Target, arsenate reductase from Flavobacteriales: MELKSKQYSLLHNPRCKTSREGLEFLKSKRIEFDTILYLKNKLSKREIEILIDKSGLKPINLIRKQEKIWKELFEPKLLSKNEIIQAIFDHPKLMQRPFFISKTKAILANPPEECLKILLH

Starting nanobody, numbered sequentially along the chain: EVQLVESGGGLVQPGGSLRLSCAASGFSSSSSYSIHWVRRAPGKGEELVARIFGSGILTYYADSVKGRFTISADISKNTAYLQMNSLRVEDTAVYYCARVDYDEYSLDPDDYIEHWGQGTLVTVSS

All structures and outcomes here come from computation, with nothing measured in the laboratory.

Q: In the starting binder, R51 forms a salt bridge with target E47 and hydrogen-bonds to the target's K42 backbone. F53 rests on target I36, N41 and L43, and L58 on target E47 and I101. E104 pairs with target K27, hydrogen-bonds to target H12 and T35, and touches target L23. Is predicted binding enhanced by the R51Q/F53I/L58S/E104D variant?

A: No, it is greatly diminished, and no reliable bound structure emerges. Weakened charge pairs and smaller hydrophobic side chains may both contribute. The starting design remains the reference, the best design so far, on which each variant is built.

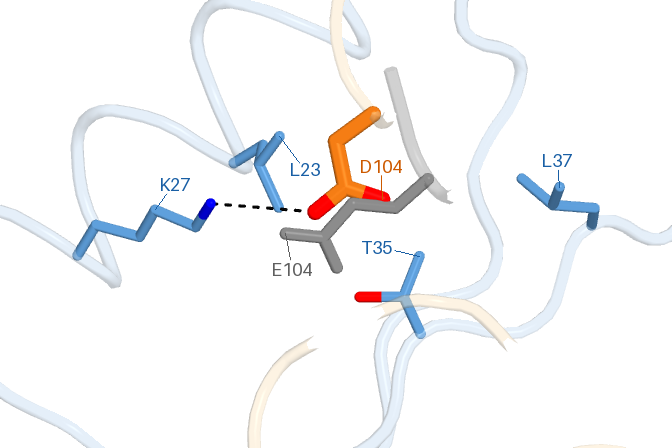
E104D, with the old side chain gray, the new one orange, and target L23, K27, T35 and L37 blue. These views use one predicted model apiece and draw its polar contacts as dashes; the text follows the consensus of the predictions, so the two can differ.

Q: Binder F53 and L58 cover the target patch around I36, L43 and I101, E104 pairs with target K27, and P109 grazes target R15 and K40. Describe how the F53W/L58F/E104D/P109V variant binds compared with the reference.

A: It is predicted to bind far more weakly, and its position is uncertain. Larger rings may crowd the patch, or aspartate may fall short of target K27.

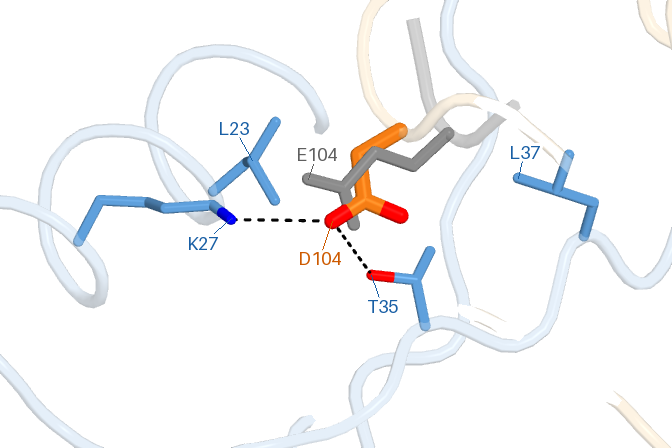
E104D beside target L23, K27, T35 and L37.

Q: Binder I57 lies against target Y8, I101, S102 and K103, while E104 holds its salt bridge to target K27. True or false: the I57M/E104Y variant would outperform the reference in binding.

A: False, it is expected to underperform badly, with no trustworthy placement. Tyrosine cannot make the salt bridge, and flexible methionine may fit less snugly than branched isoleucine.

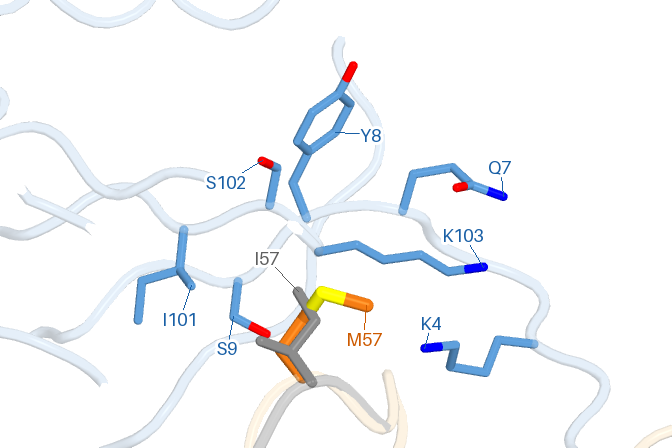
I57M near target Y8, I101, S102 and K103.

Q: Binder R51 links target K42 and E47, and S55 hydrogen-bonds to target S9 while touching target K6 and D34. Would R51K with S55T hurt how this binder sticks to the target?

A: Yes, it is predicted to hurt severely, leaving the complex unresolved. Both edits are conservative, which suggests that at least one site needs an exact shape: arginine's forked hydrogen-bonding tip, or serine's small size.

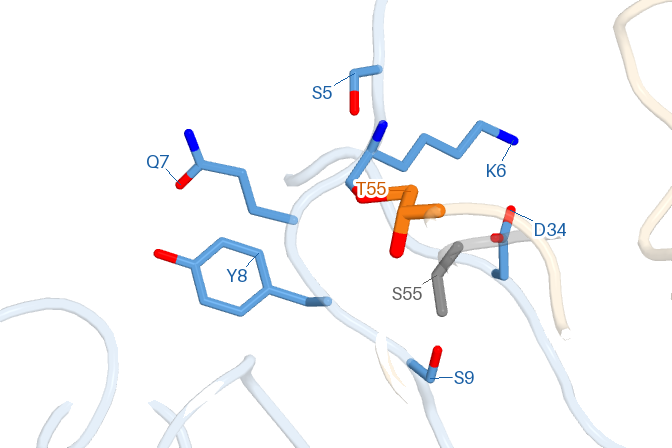
S55T beside target K6, S9 and D34.

Q: Binder L58 touches target E47 and I101, E104 pairs with target K27, and S106 skims target P14 and K40. L107 rests on target P14 and R15, its backbone bonding to the latter. Describe the change in predicted affinity resulting from L58R/E104D/S106V/L107F.

A: Predicted affinity falls steeply, and there are no dependable contacts to inspect. A charge beside hydrophobic target I101 and a shortened acid at binder position 104 are both plausible causes.

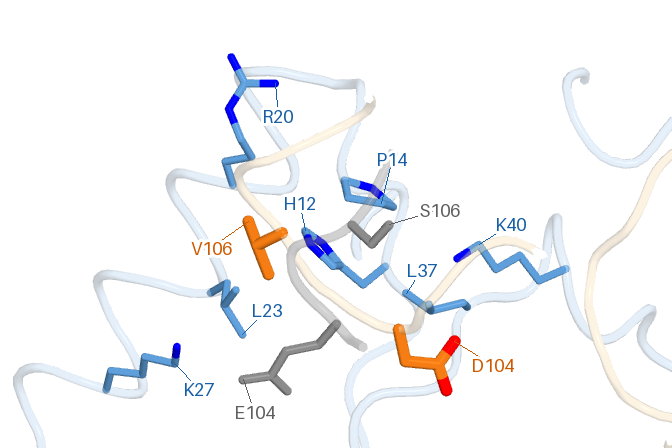
E104D and S106V with target P14, L23, K27 and K40.

Q: Binder R51 and E104 form salt bridges with target E47 and K27, respectively. Is predicted binding enhanced by the R51S/E104W variant?

A: No, it is sharply diminished, and the binder cannot be placed with confidence. Neither replacement is charged, so losing both bridges is the likely explanation.

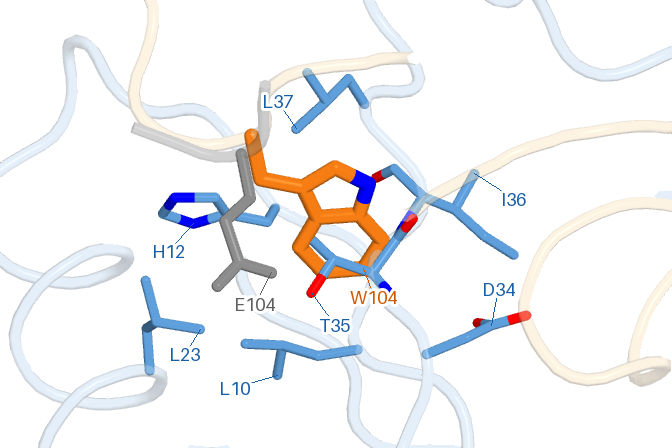
E104W laid onto the reference's pose, near target H12, L23 and T35.

Q: Binder F53 sits on target I36, N41 and L43, and Y105 leans on target L23. True or false: the F53R/Y105S variant would outperform the reference in binding.

A: False, it is predicted to fall far behind, without a settled binding mode. Polar replacements for two aromatic rings probably sacrifice hydrophobic packing in both CDR2 and CDR3.

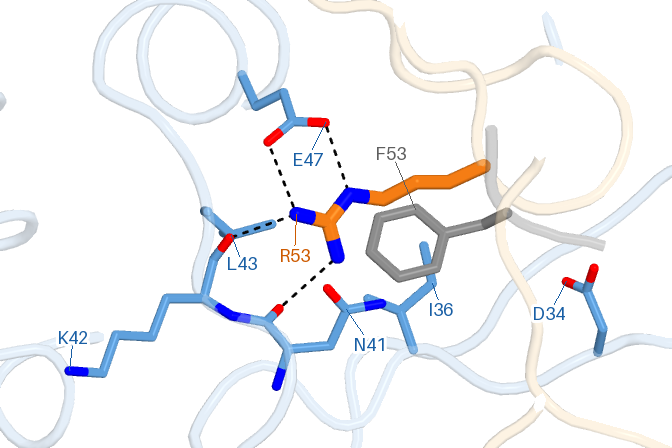
F53R among target I36, N41, L43 and E47.

Q: In the binder's CDR3, L107 contacts target P14 and R15, while I113 has no lasting target contact. Would L107K with I113K hurt how this binder sticks?

A: No, it is actually predicted to help, and both edits enter the reference. K107 keeps leucine's packing and backbone bond and also reaches target R20, while K113 makes no steady contact. Lysine's long hydrocarbon stem can plausibly stand in for leucine, but its charge near R20 should be unfavorable, so the contacts do not fully explain the gain.

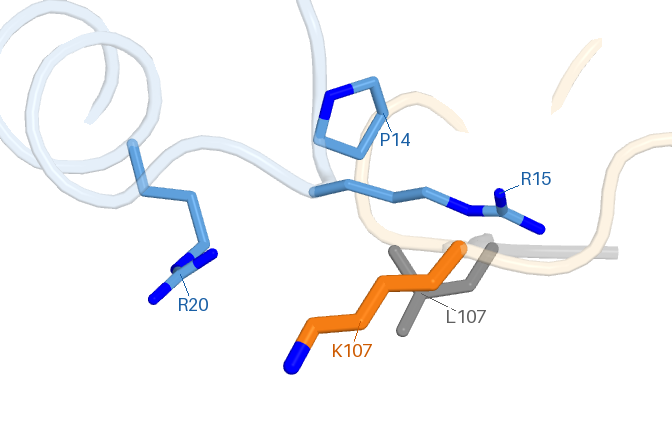
L107K beside target P14, R15 and R20.

Q: Binder S29 has no steady partner, R51 holds target K42 and E47, G54 bonds through its backbone to target D34, and I57 meets target Y8, I101 and S102. Describe the change in predicted affinity resulting from S29T/R51T/G54S/I57W.

A: Predicted affinity drops a long way, and no convincing complex forms. The lost arginine salt bridge is again a suspect, as is tryptophan's bulk.

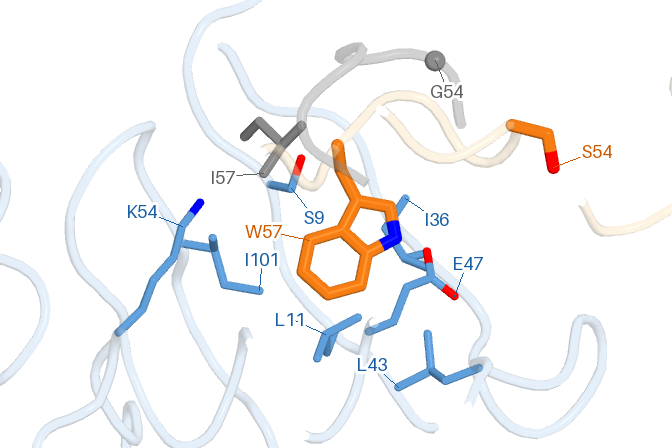
I57W and G54S near target S9, I36, L43 and I101.

Q: Binder S55 hydrogen-bonds to target S9 and touches target K6 and D34, while R99 makes no stable contact. Is predicted binding enhanced by the S55H/R99N variant?

A: No, it is much diminished. H55 loses the bond and only brushes the target, and N99 still has no partner. Binder G54 and T59 lose their backbone bonds, and L58 leaves target I101. New contacts from binder Y33, I57 and Y102 to target D34, K54 and P14, respectively, do not compensate. Histidine seems too large for the serine's place, unseating CDR2.

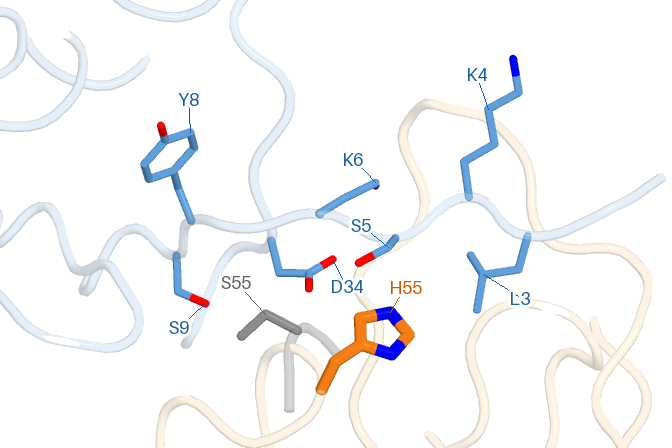
S55H near target K4, K6, S9 and D34.

Q: Binder G54 makes a backbone hydrogen bond to target D34, and P109 scarcely reaches target R15 and K40. Describe how the G54K/P109W variant binds compared with the reference.

A: It is predicted to bind more tightly and becomes the reference. Binder K54 keeps the backbone bond and adds packing against target D34. W109 spreads over target P14, R15, L39 and K40, with a backbone bond to that lysine. Either edit could supply the gain by covering more surface.

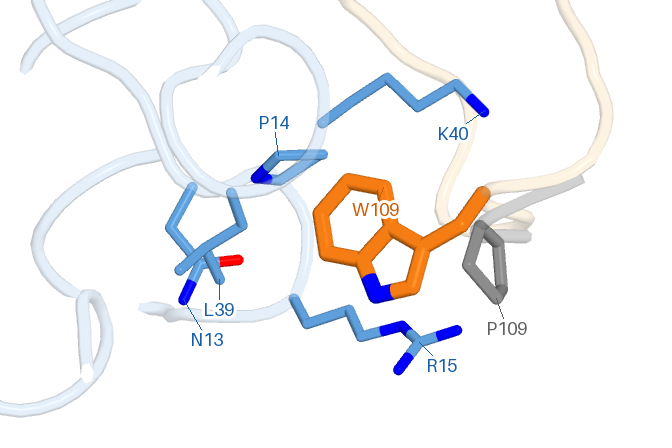
P109W with target P14, R15, L39 and K40.

Q: Binder K54 lies against target D34, and K107 against target P14, R15 and R20. True or false: the K54G/K107D variant would outperform the reference in binding.

A: False, it is expected to underperform by a wide margin. Both backbone bonds survive, but G54 gives up the packing on target D34, and D107 touches only target R15. An acid near two arginines looks attractive, yet any benefit appears outweighed, perhaps by the combined loss of packing.

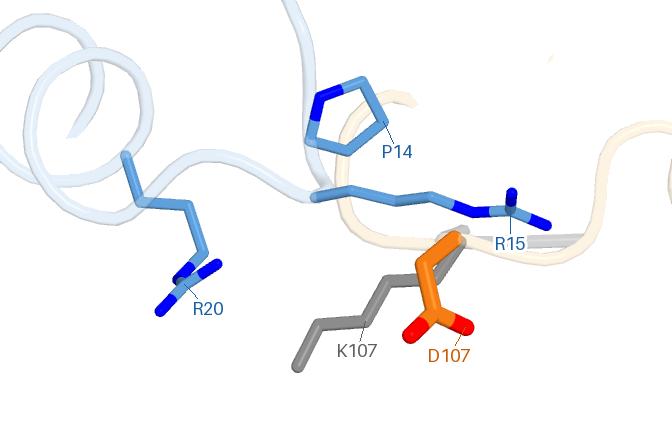
K107D beside target P14, R15 and R20.

Q: Binder K107 spans target P14, R15 and R20, and W109 covers target P14, R15, L39 and K40. Would K107P with W109L hurt how this binder sticks?

A: No, the prediction shows no real effect, and the reference stands. P107 keeps only its contacts with target R15, and L109 rests on target L39 and K40. The extra reach of lysine and tryptophan thus seems dispensable, hinting that binder K54 mattered in the previous two variants.

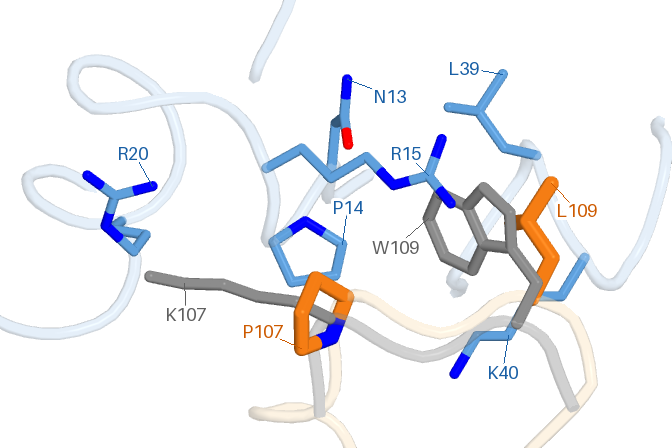
W109L and K107P near target P14, R15, L39 and K40.

Q: Binder R51 and the T59 backbone both engage target E47, S55 bonds to target S9 and D34, and D103 lightly touches target L37. Describe the change in predicted affinity resulting from R51Q/S55D/T59H/D103R.

A: Predicted affinity falls heavily, with no credible bound arrangement. Glutamine cannot keep the salt bridge, and D55 may be repelled by target D34, though the edits cannot be separated.

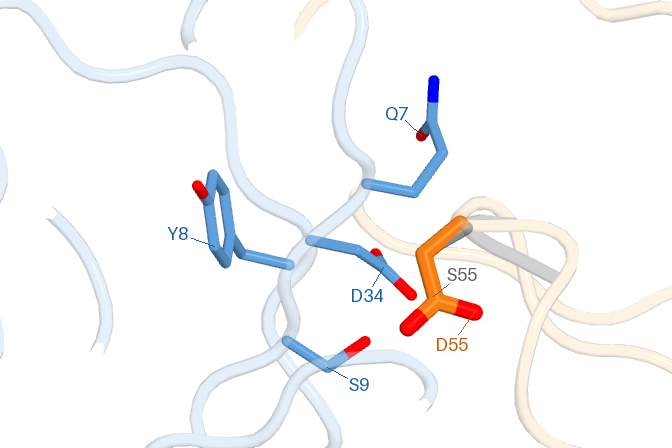
S55D laid onto the reference's pose, near target Y8, S9 and D34.

Q: Binder S55 bonds to target S9 and D34, while Y102 bonds to the target's T35 backbone and lies on target L37 and N41. Is predicted binding enhanced by the S55L/Y102K variant?

A: No, it is strongly diminished, and the binder's placement is unclear. Leucine lacks serine's hydroxyl and, like every replacement tried there, is larger. Lysine may also suit the surface around target L37 poorly.

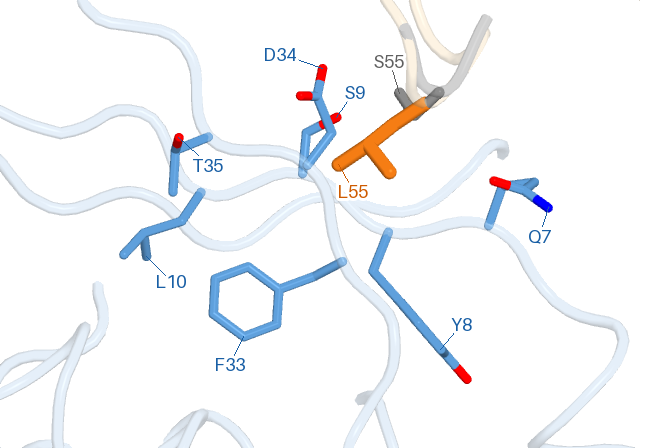
S55L laid onto the reference's pose, near target S9, F33 and D34.

Q: Binder K54 touches target D34, L58 target E47 and I101, Y105 target L23, and Y112 target K40. Describe how the K54G/L58F/Y105S/Y112V variant binds compared with the reference.

A: It is predicted to bind more weakly. F58 adds contacts with target I36, L43 and I50, but G54 keeps only its backbone bond, and S105 and V112 disengage. The binder shifts, breaking hydrogen bonds from S55 to target D34 and from E104 to target H12 and T35. These scattered losses probably outweigh whatever the new ring offers.

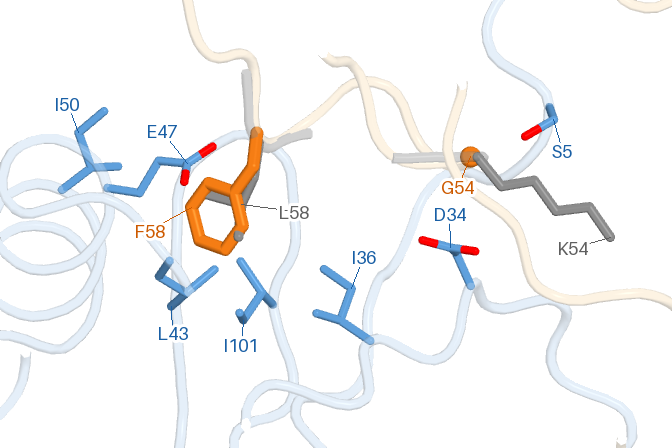
L58F and K54G with target D34, I36, L43, I50 and I101.

Q: Binder D101 has no steady contact, and Y102 engages target T35, L37 and N41. W109 covers target P14, R15, L39 and K40, and Y112 also touches target K40. True or false: the D101E/Y102T/W109E/Y112W variant would outperform the reference in binding.

A: True, it is predicted to outperform it by far, and all four edits are kept. E101 has no steady partner, T102 rests on target T35 and L37, E109 grazes target R15, K40 and K93, and W112 covers target K40 and N41. Binder S32 and S34 gain hydrogen bonds to target D34 and N41, and I57 regains target K103, while S55 loses its bond to target D34 and K107 its packing on target R20. An acid near basic residues, a broader ring at 112 and a better seated CDR1 may each help, but no single edit can be credited.

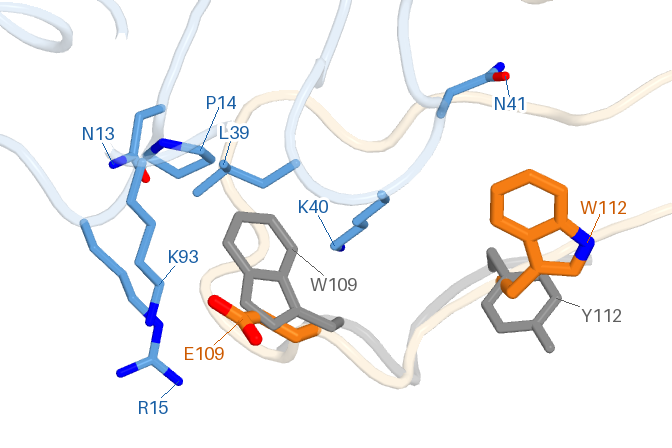
W109E and Y112W near target R15, K40, N41 and K93.

The best design overall carries G54K, D101E, Y102T, L107K, P109E, Y112W and I113K: EVQLVESGGGLVQPGGSLRLSCAASGFSSSSSYSIHWVRRAPGKGEELVARIFKSGILTYYADSVKGRFTISADISKNTAYLQMNSLRVEDTAVYYCARVETDEYSKDEDDWKEHWGQGTLVTVSS

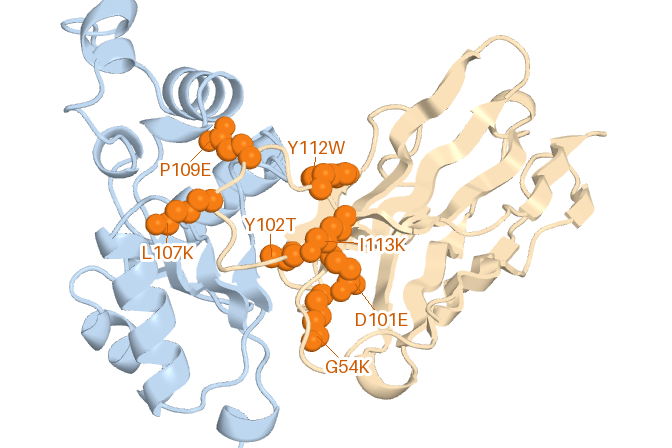
The final complex, with the target pale blue, the binder pale orange and side chains that differ from the start as orange spheres.

The predictions favor a binder whose CDR2 offers arginine at 51 for target E47, a small serine at 55 for target S9, and lysine at 54 against target D34. Hydrophobic F53, I57 and L58 cover target Y8, I36, L43 and I101, while CDR1 serines 32 and 34 add hydrogen bonds. In CDR3, the predictions favor glutamate at 104 for target K27, an aromatic ring at 105 on target L23, and the combination of T102, E109 and W112 along target T35 to N41. Binder positions 107 and 109 accept varied side chains.

Avoid replacing binder R51, F53 or E104, enlarging S55, or returning position 54 to glycine. Every variant that does so is predicted to bind more weakly, although each also carries other edits.